# Nanobody mutations against a Sinorhizobium acetyltransferase

The target is the histone acetyltransferase HPA2-related acetyltransferase from Sinorhizobium.

Target sequence: MLDEGALPFGLVAHDGATYLGSALIIFCDLEERPQYAPWVAAVWVDADHRRRGIGRALVRRAAEATFDLGHDVAYLCALPEKRSFYEAFGWRRVEEDVGPHGLTVLTFSRGV

Starting nanobody binder, numbered sequentially along the chain: QVQLQESGGGSVQAGGSLTLSCAASGYTDNIYITGWFRQAPGKENEGVAAIFRKSGRTTYADSVKGRFTISRDNAKDTVYLRMNSLKPEDTAIYYCASKAWDDSLGDFALYWGQGTQVTVSS

Predicted starting complex, target first:
């Protein structure tokens, strides 16, 4: 079960007592771009449960939770080789090659 | 990899102060950002404050602004949360978390501590 709260907060996915994955929703995940907020960050899925859509579900739920708190857009940053994963379910590139690791900033809008 | 250990929790009367510590070990130079989160019984995990390791830039939840201060001592690989003017609603298990670059993954990973209890009585 995922509970909503004020920003910032964390979401955790479980199957009973088994931890499956998590995501954070925070004010800043990229210090070079303080103008973007809020962020879906630190998405992680347990290795034994990857490729079952858990990561997509966590990211979608995190974005929906930020919209429920009154925000119209959510941001995330990812390495270039991972951006197609997010684009496949509606995230859109905003900016590329940010910071020392060359991150891509992506956004997701309410109602998309 | 990075290991985190919280300390400094305890019981205090409303209006009191506590300072939490988050000591990091392992590949601590790879830490990008460290934050504090808290969870009260029956409530969702709430972010409290965060600090970027290199710049020292900070962010705070509105509920703690003016009362809590996050800081770091990179020589000791430790992040602190100084909590003043504590209220009963600050009662929670406090966790630190660090986002750090993992060379073996070629990506960032998130590391959590075990948590430390803070109890504020009226």
């Amino acid at each position: 079960m995922l509970d909503e709260g004020a920003l910032p907060f964390g979401l955790v996915a479980h199957d009973g007592a088994t931890y499956l994955g998590s995501a954070l929703i925070i004010f800043c995940d990229l210090e070079e771009r303080p103008q973007y907020a809020p962020w879906v960050a630190a998405v992680w899925v347990d290795a034994d449960h990857r490729r079952r859509g858990i990561g997509r579900a966590l990211v979608r739920r995190a974005a929906e939770a930020t919209f429920d708190l009154g925000h119209d857009v959510a941001y995330l940053c990812a390495l270039p080789e991972k951006r197609s994963f997010y684009e496949a379910f509606g995230w859109r590139r905003v900016e590329e090659d940010v910071g020392p690791h060359g991150l891509t900033v992506l956004t997701f809008s309410r109602g998309v | 990899q990075v290991q985190l250990q919280e300390s400094g929790g305890g019981s205090v009367q409303a209006g009191g102060s506590l300072t939490l510590s988050c000591a990091a070990s392992g590949y601590t130079d790879n830490i990008y950002i460290t934050g504090w989160f808290r969870q009260a019984p029956g409530k969702e995990n709430e972010g409290v404050a965060a600090i970027f390791r290199k710049s020292g830039r900070t962010t705070y939840a509105d509920s703690v602004k003016g009362r809590f201060t996050i800081s770091r001592d990179n020589a000791k690989d430790t992040v602190y949360l100084r909590m003043n003017s504590l209220k009963p609603e600050d009662t929670a298990i406090y966790y630190c978390a660090s986002k750090a670059w993992d060379d073996s993954l070629g990506d960032f990973a998130l590391y959590w501590g075990q948590g430390t209890q803070v109890t504020v009585s009226s």

All structures and binding outcomes here are computed predictions, not measurements.

## Binder loops facing target Asp29 and Glu31

Should the binder's K99H variant bind worse than its parent, the starting design?

Result: Yes, it is predicted to bind far worse, and the parent stays. Binder Lys99, in CDR3, forms a salt bridge with target Asp29, whereas the variant has no reliable binding position. Histidine is shorter and mostly neutral, so it probably cannot replace that bridge.

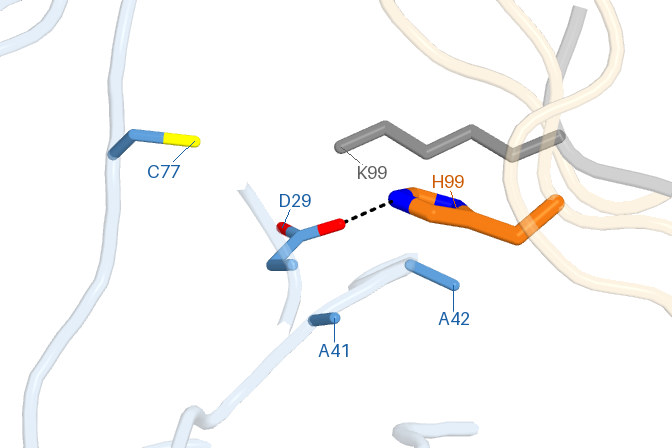
K99H, with the old side chain gray, the new one orange, and target Asp29, Ala41, Ala42 and Cys77 blue. Throughout, dashed lines are the polar contacts of just the one model drawn; the text goes by what most predictions agree on, which may be fewer bonds.

Is binding lost with Y32K/F52L/K99R?

Result: No, predicted binding improves, and this variant becomes the parent. In CDR1, binder Tyr32 contacts target Glu31, while Lys32 instead engages target Asp29 through a salt bridge and a hydrogen bond to its backbone. In CDR2, Leu52 keeps phenylalanine's contacts with target Cys28 and Glu31 and adds Phe27. Binder Arg99 preserves the bridge to target Asp29 and packs against it and Ala41. More positive charge around this aspartate plausibly helps, but the binder also shifts, and no mutation can be credited alone.

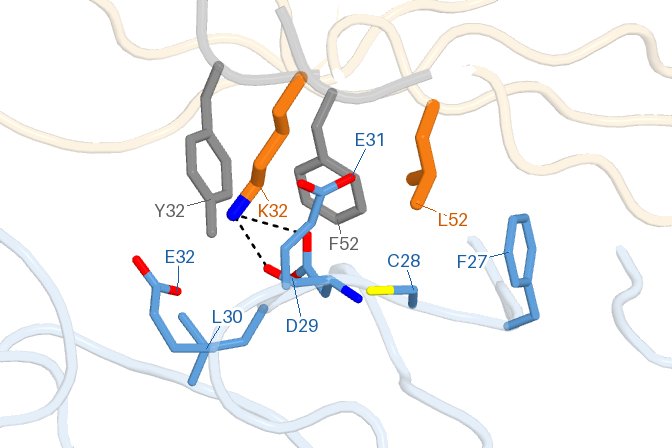
Y32K and F52L beside the target stretch from Phe27 to Glu32.

## CDR3 along the target's strands and neighboring loop

Would you expect L110P to destabilize the complex?

Result: Yes, severe destabilization is predicted, so the parent is kept. Binder Leu110 rests against target Leu24 and Val43; with proline, no dependable arrangement emerges. Proline has less nonpolar reach and constrains the backbone, either of which could spoil the fit.

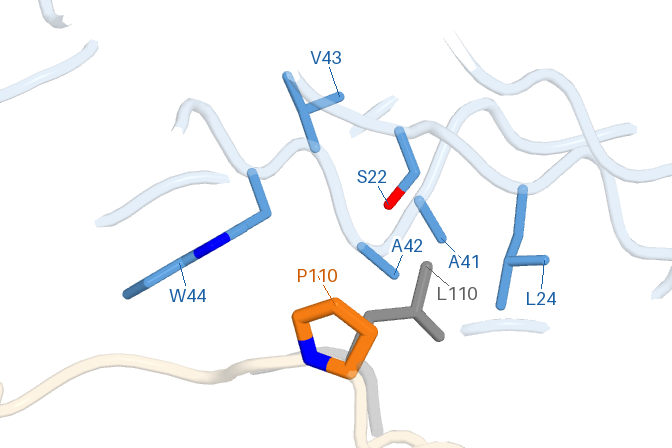
L110P near target Leu24, Ala42 and Val43.

Does the L110I variant lose or gain affinity relative to the parent?

Result: It gains predicted affinity and is carried forward. Binder Ile110 retains leucine's contacts with target Leu24 and Val43 and adds Ala23, while binder Trp112 now reaches target Val12. Isoleucine branches closer to the backbone, a shape that seems to suit this nonpolar surface.

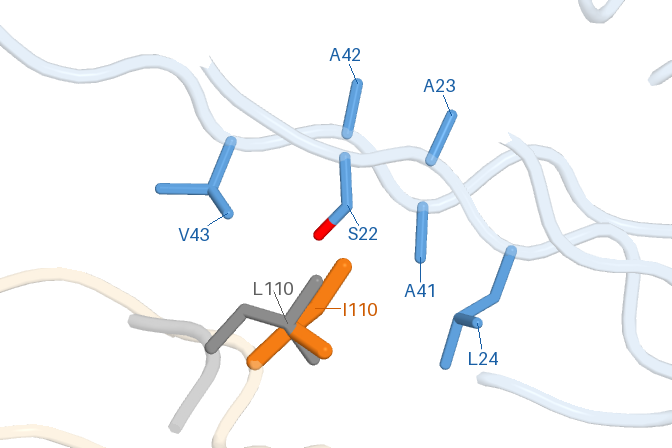
L110I near target Ala23, Leu24 and Val43.

In the model, does I110K tighten or loosen the complex?

Result: It greatly loosens the modelled complex, so Ile110 stays. The binder can no longer be placed with confidence. The likely cause is the cost of burying a charge where isoleucine meets the target's nonpolar Ala23, Leu24 and Val43.

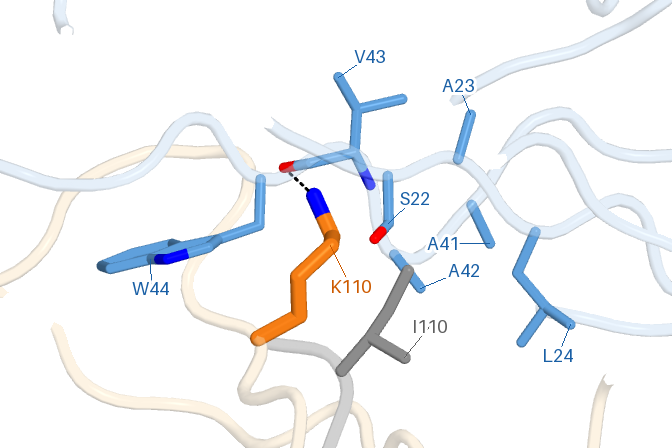
I110K with target Ala23, Leu24, Val43 and Trp44.

What is the binding verdict on R99E?

Result: Unfavorable, with much weaker predicted binding; the parent stands. Binder Arg99 forms a salt bridge with target Asp29 and packs against Ala41. Glutamate loses these contacts and sets a negative charge beside the aspartate, probably repelling it. Binder Asp62 also comes near the like-charged target Asp3.

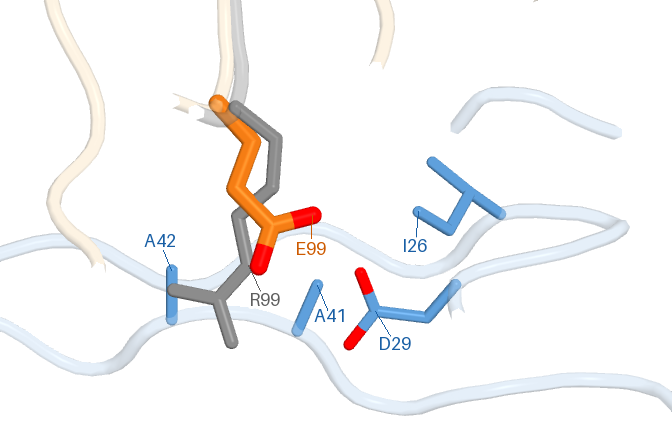
R99E with target Ile26, Asp29, Ala41 and Ala42.

## Around the target stretch from Leu24 to Glu31

Should N30D/T59N/L105R bind worse than the parent?

Result: No, it is expected to bind better, and it becomes the parent. Binder position 30, in CDR1, has no lasting target contact before or after. Position 59, in CDR2, meets target Phe27 as either threonine or asparagine. In CDR3, Arg105 only grazes target Val43 and Trp44, where leucine makes no stable contact. These small differences do not explain the gain or single out a mutation.

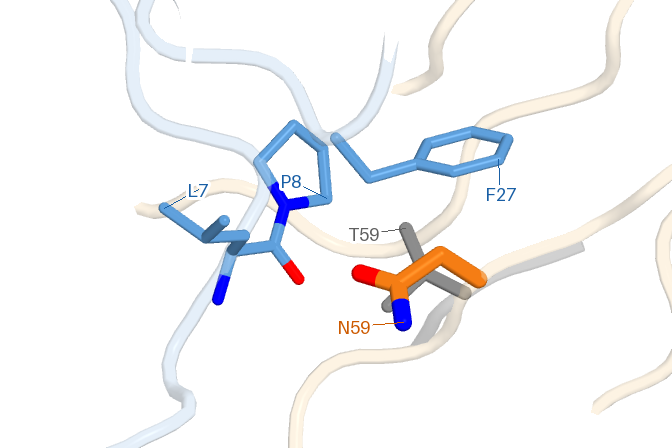
T59N beside target Leu7, Pro8 and Phe27.

Is binding lost with I33F?

Result: No, predicted binding strengthens, and Phe33 joins the parent. In CDR1, Ile33 touches target Ile26 and Phe27, whereas phenylalanine spans Leu24, Ile26 and Asp29. The larger ring probably fills this largely nonpolar space better. Elsewhere, binder Asp30 and Lys54 gain hydrogen bonds to target His101 and Glu31, respectively, though binder Gly47 loses its backbone bond to target Pro8.

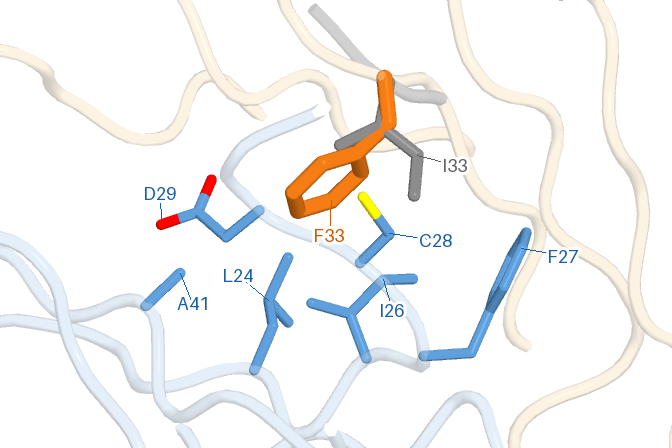
I33F among target Leu24, Ile26, Phe27 and Asp29.

Would you expect S55T to destabilize the complex?

Result: No, predicted stability stays about the same, and the parent keeps Ser55. Either residue at this CDR2 position hydrogen-bonds to target Glu31 through backbone and side chain. Threonine preserves the hydroxyl, and its extra methyl appears to matter little.

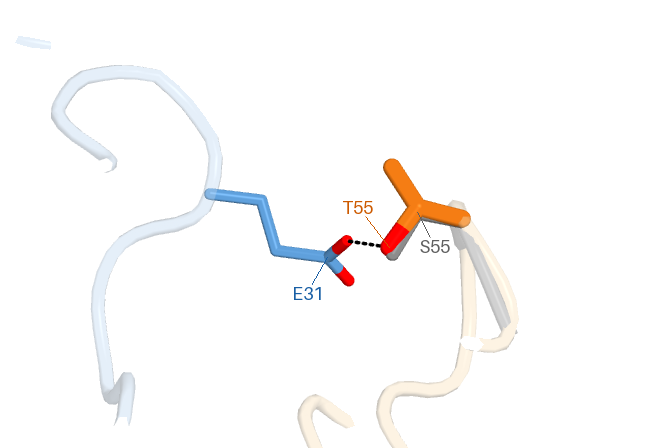
S55T beside target Glu31.

Does F33G lose or gain affinity relative to the parent?

Result: It loses predicted affinity and is set aside. Glycine has no side chain to replace the packing of binder Phe33 against target Leu24, Ile26 and Asp29, which probably explains the decline. Binder Gly47 regains its bond to target Pro8, but binder Arg105 approaches the like-charged target Lys82.

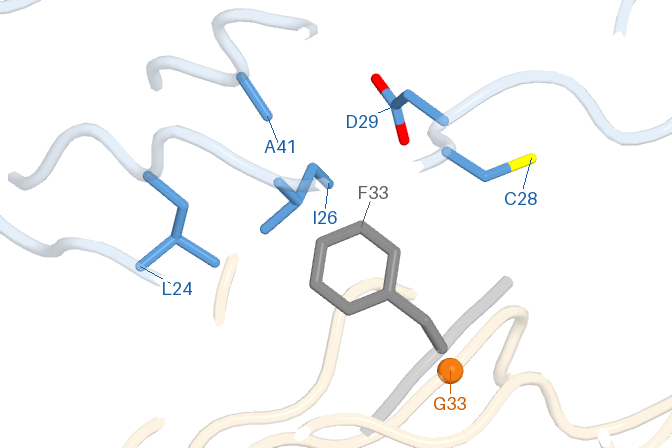
F33G with target Leu24, Ile26 and Asp29.

In the model, does S55H tighten or loosen the complex?

Result: It loosens the modelled complex, so Ser55 remains. Binder His55 hydrogen-bonds to target Glu31 as serine does and even adds packing, so local contacts do not explain the loss. Its bulk may nudge the interface: binder Phe33 loses touch with target Asp29, and binder Asp62 nears target Asp3.

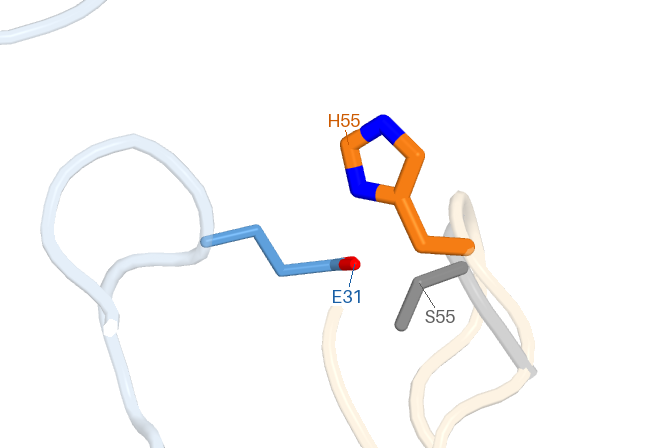
S55H beside target Glu31.

## CDR3 near target Ala42

What is the binding verdict on R99Y?

Result: Unfavorable, with far weaker computed binding; Arg99 is retained. Binder Tyr99 lies against target Asp29 and Ala42 but lacks arginine's salt bridge to the former and hydrogen bond to the latter's backbone. Together with the histidine and glutamate variants, this suggests that the position needs positive charge, which bulk cannot replace.

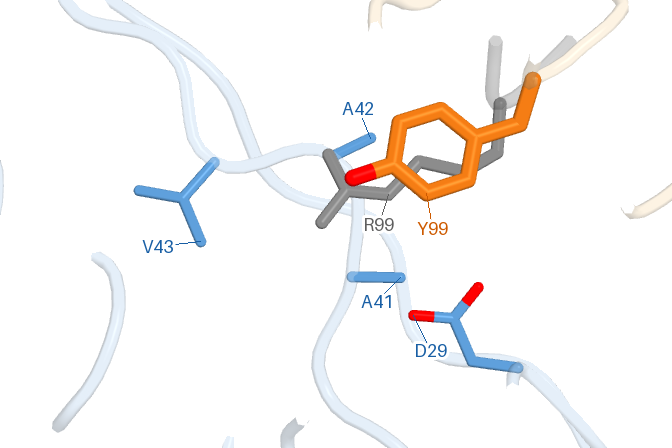
R99Y with target Asp29, Ala41, Ala42 and Val43.

Should I110S bind worse than the parent?

Result: Yes, it is predicted to bind much worse and is dropped. Binder Ile110 nestles among target Ser22, Leu24, Ala42 and Val43, while serine merely brushes Leu24. A small polar side chain apparently leaves this mostly hydrophobic patch unfilled.

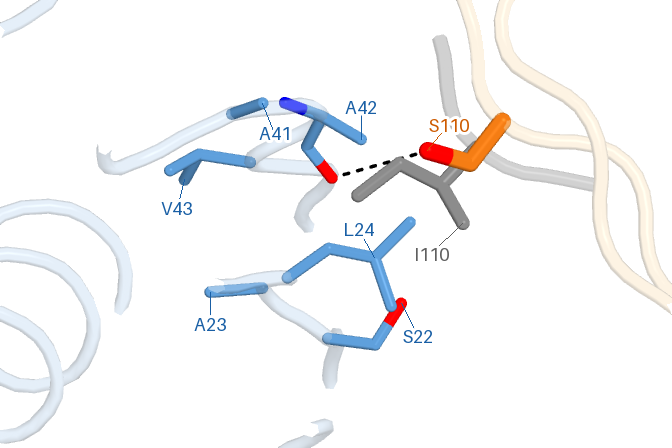
I110S near target Ser22, Leu24, Ala42 and Val43.

## Binder loops around target Ile26 and Phe27

Is binding lost with F33A/L52F/N59T?

Result: Yes, predicted binding declines sharply, leaving the parent unchanged. Binder Ala33 gives up the ring's contacts with target Leu24, Ile26 and Asp29. Binder Phe52 keeps target Cys28 and Glu31 but loses Phe27, which binder position 59 still touches as threonine. Lost packing at position 33 fits the glycine result, but the binder also shifts, and the mutations' effects cannot be separated.

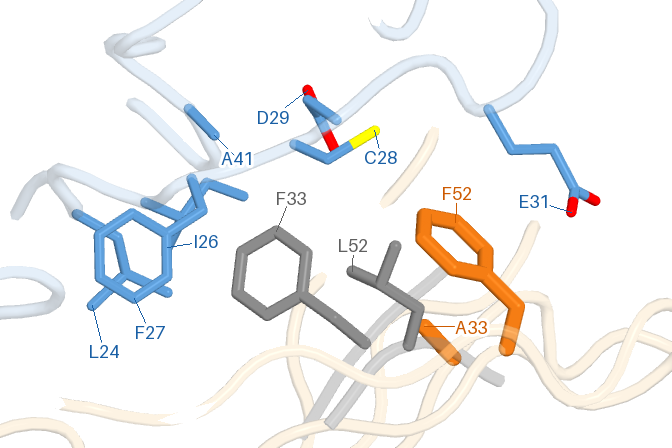
F33A and L52F with target Leu24, Ile26, Phe27, Cys28 and Glu31.

Would you expect A50V to destabilize the complex?

Result: No, modelled stability is essentially unchanged, and the parent keeps Ala50. In CDR2, alanine touches target Pro8, and valine reaches Phe27 as well. Binder Gly47 also recovers its backbone bond to target Pro8. There seems to be room for valine, but added contacts need not improve predicted binding.

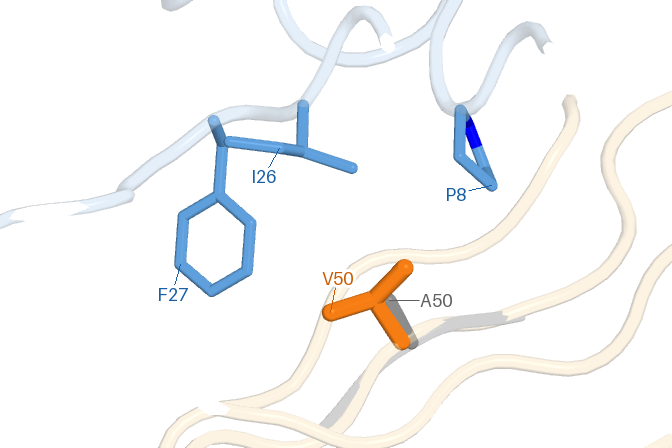
A50V near target Pro8, Ile26 and Phe27.

Does F33H/R57F/D107Y lose or gain affinity relative to the parent?

Result: It loses a great deal of predicted affinity and is not kept. In the parent, Phe33 covers target Leu24, Ile26 and Asp29, and CDR2's Arg57 leans on target Phe27. CDR3's Asp107 touches target Leu79 and forms a salt bridge with Lys82. The variant yields no trustworthy complex. A more polar ring at 33 and the lost charge at 107 are plausible causes, but neither is tested alone.

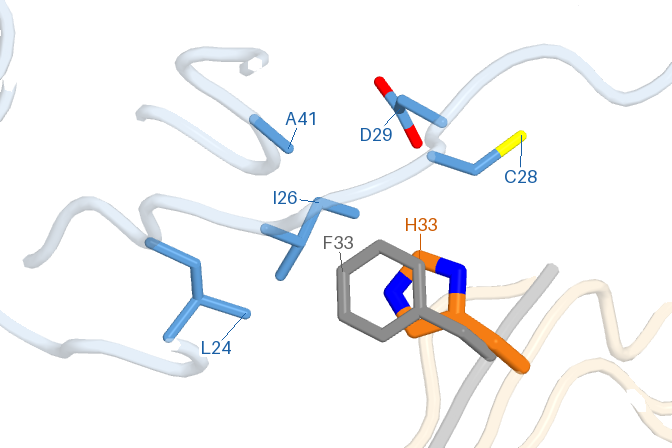
F33H with target Leu24, Ile26, Cys28 and Asp29.

In the model, does F33R tighten or loosen the complex?

Result: It loosens the modelled complex drastically, so Phe33 stays. No convincing binding arrangement is found. Although binder Phe33 touches the acidic target Asp29, it also covers Leu24 and Ile26, which probably tolerate a charged neighbor poorly.

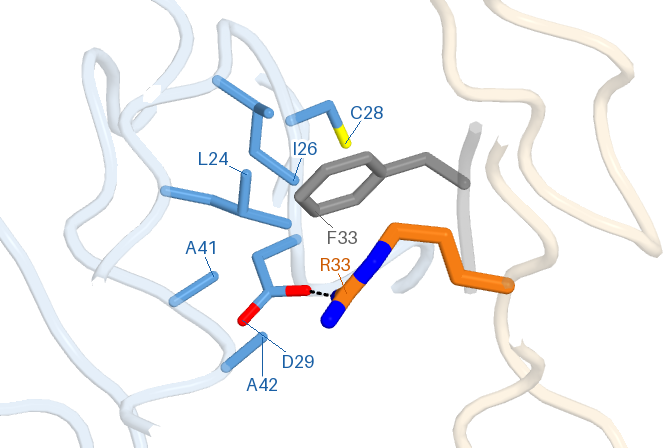
F33R with target Leu24, Ile26, Asp29 and Ala41.

## The whole interface

The best design carries N30D/Y32K/I33F/F52L/T59N/K99R/L105R/L110I. It is predicted to bind far better than the starting design, with a confidently modelled interface.

Its sequence: QVQLQESGGGSVQAGGSLTLSCAASGYTDDIKFTGWFRQAPGKENEGVAAILRKSGRTNYADSVKGRFTISRDNAKDTVYLRMNSLKPEDTAIYYCASRAWDDSRGDFAIYWGQGTQVTVSS

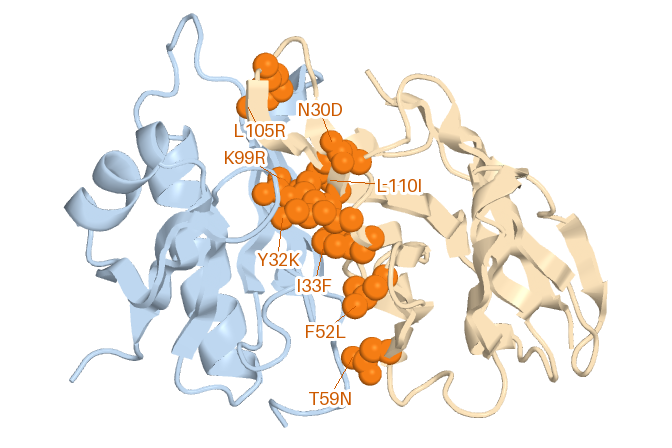
The whole final complex, with the target pale blue, the binder pale orange and side chains that differ from the start as orange spheres.

The predictions favor a binder that covers the nonpolar surface around target Leu24 and brings positive charge to target Asp29. Binder positions 33, 99 and 110 give the clearest evidence. Position 33 prefers a large nonpolar side chain, with phenylalanine the best tried. Position 99 calls for a long, positive one, arginine or lysine. Position 110 suits a branched hydrophobic one, with isoleucine ahead of leucine.

Around this core, the models favor serine or threonine at binder position 55, facing target Glu31, and accept alanine or valine at 50. Binder Asp30, Lys32, Leu52, Asn59 and Arg105 are supported only as parts of combined changes. Binder Phe37 and Trp112 extend the cover over target Leu24, while binder Trp101, Asp107 and Phe108 meet the target's Leu79, Lys82 and His101 patch, though none is varied alone.

The predictions argue against neutral or acidic residues at binder position 99, glycine or arginine at 33, proline, lysine or serine at 110, and histidine at 55.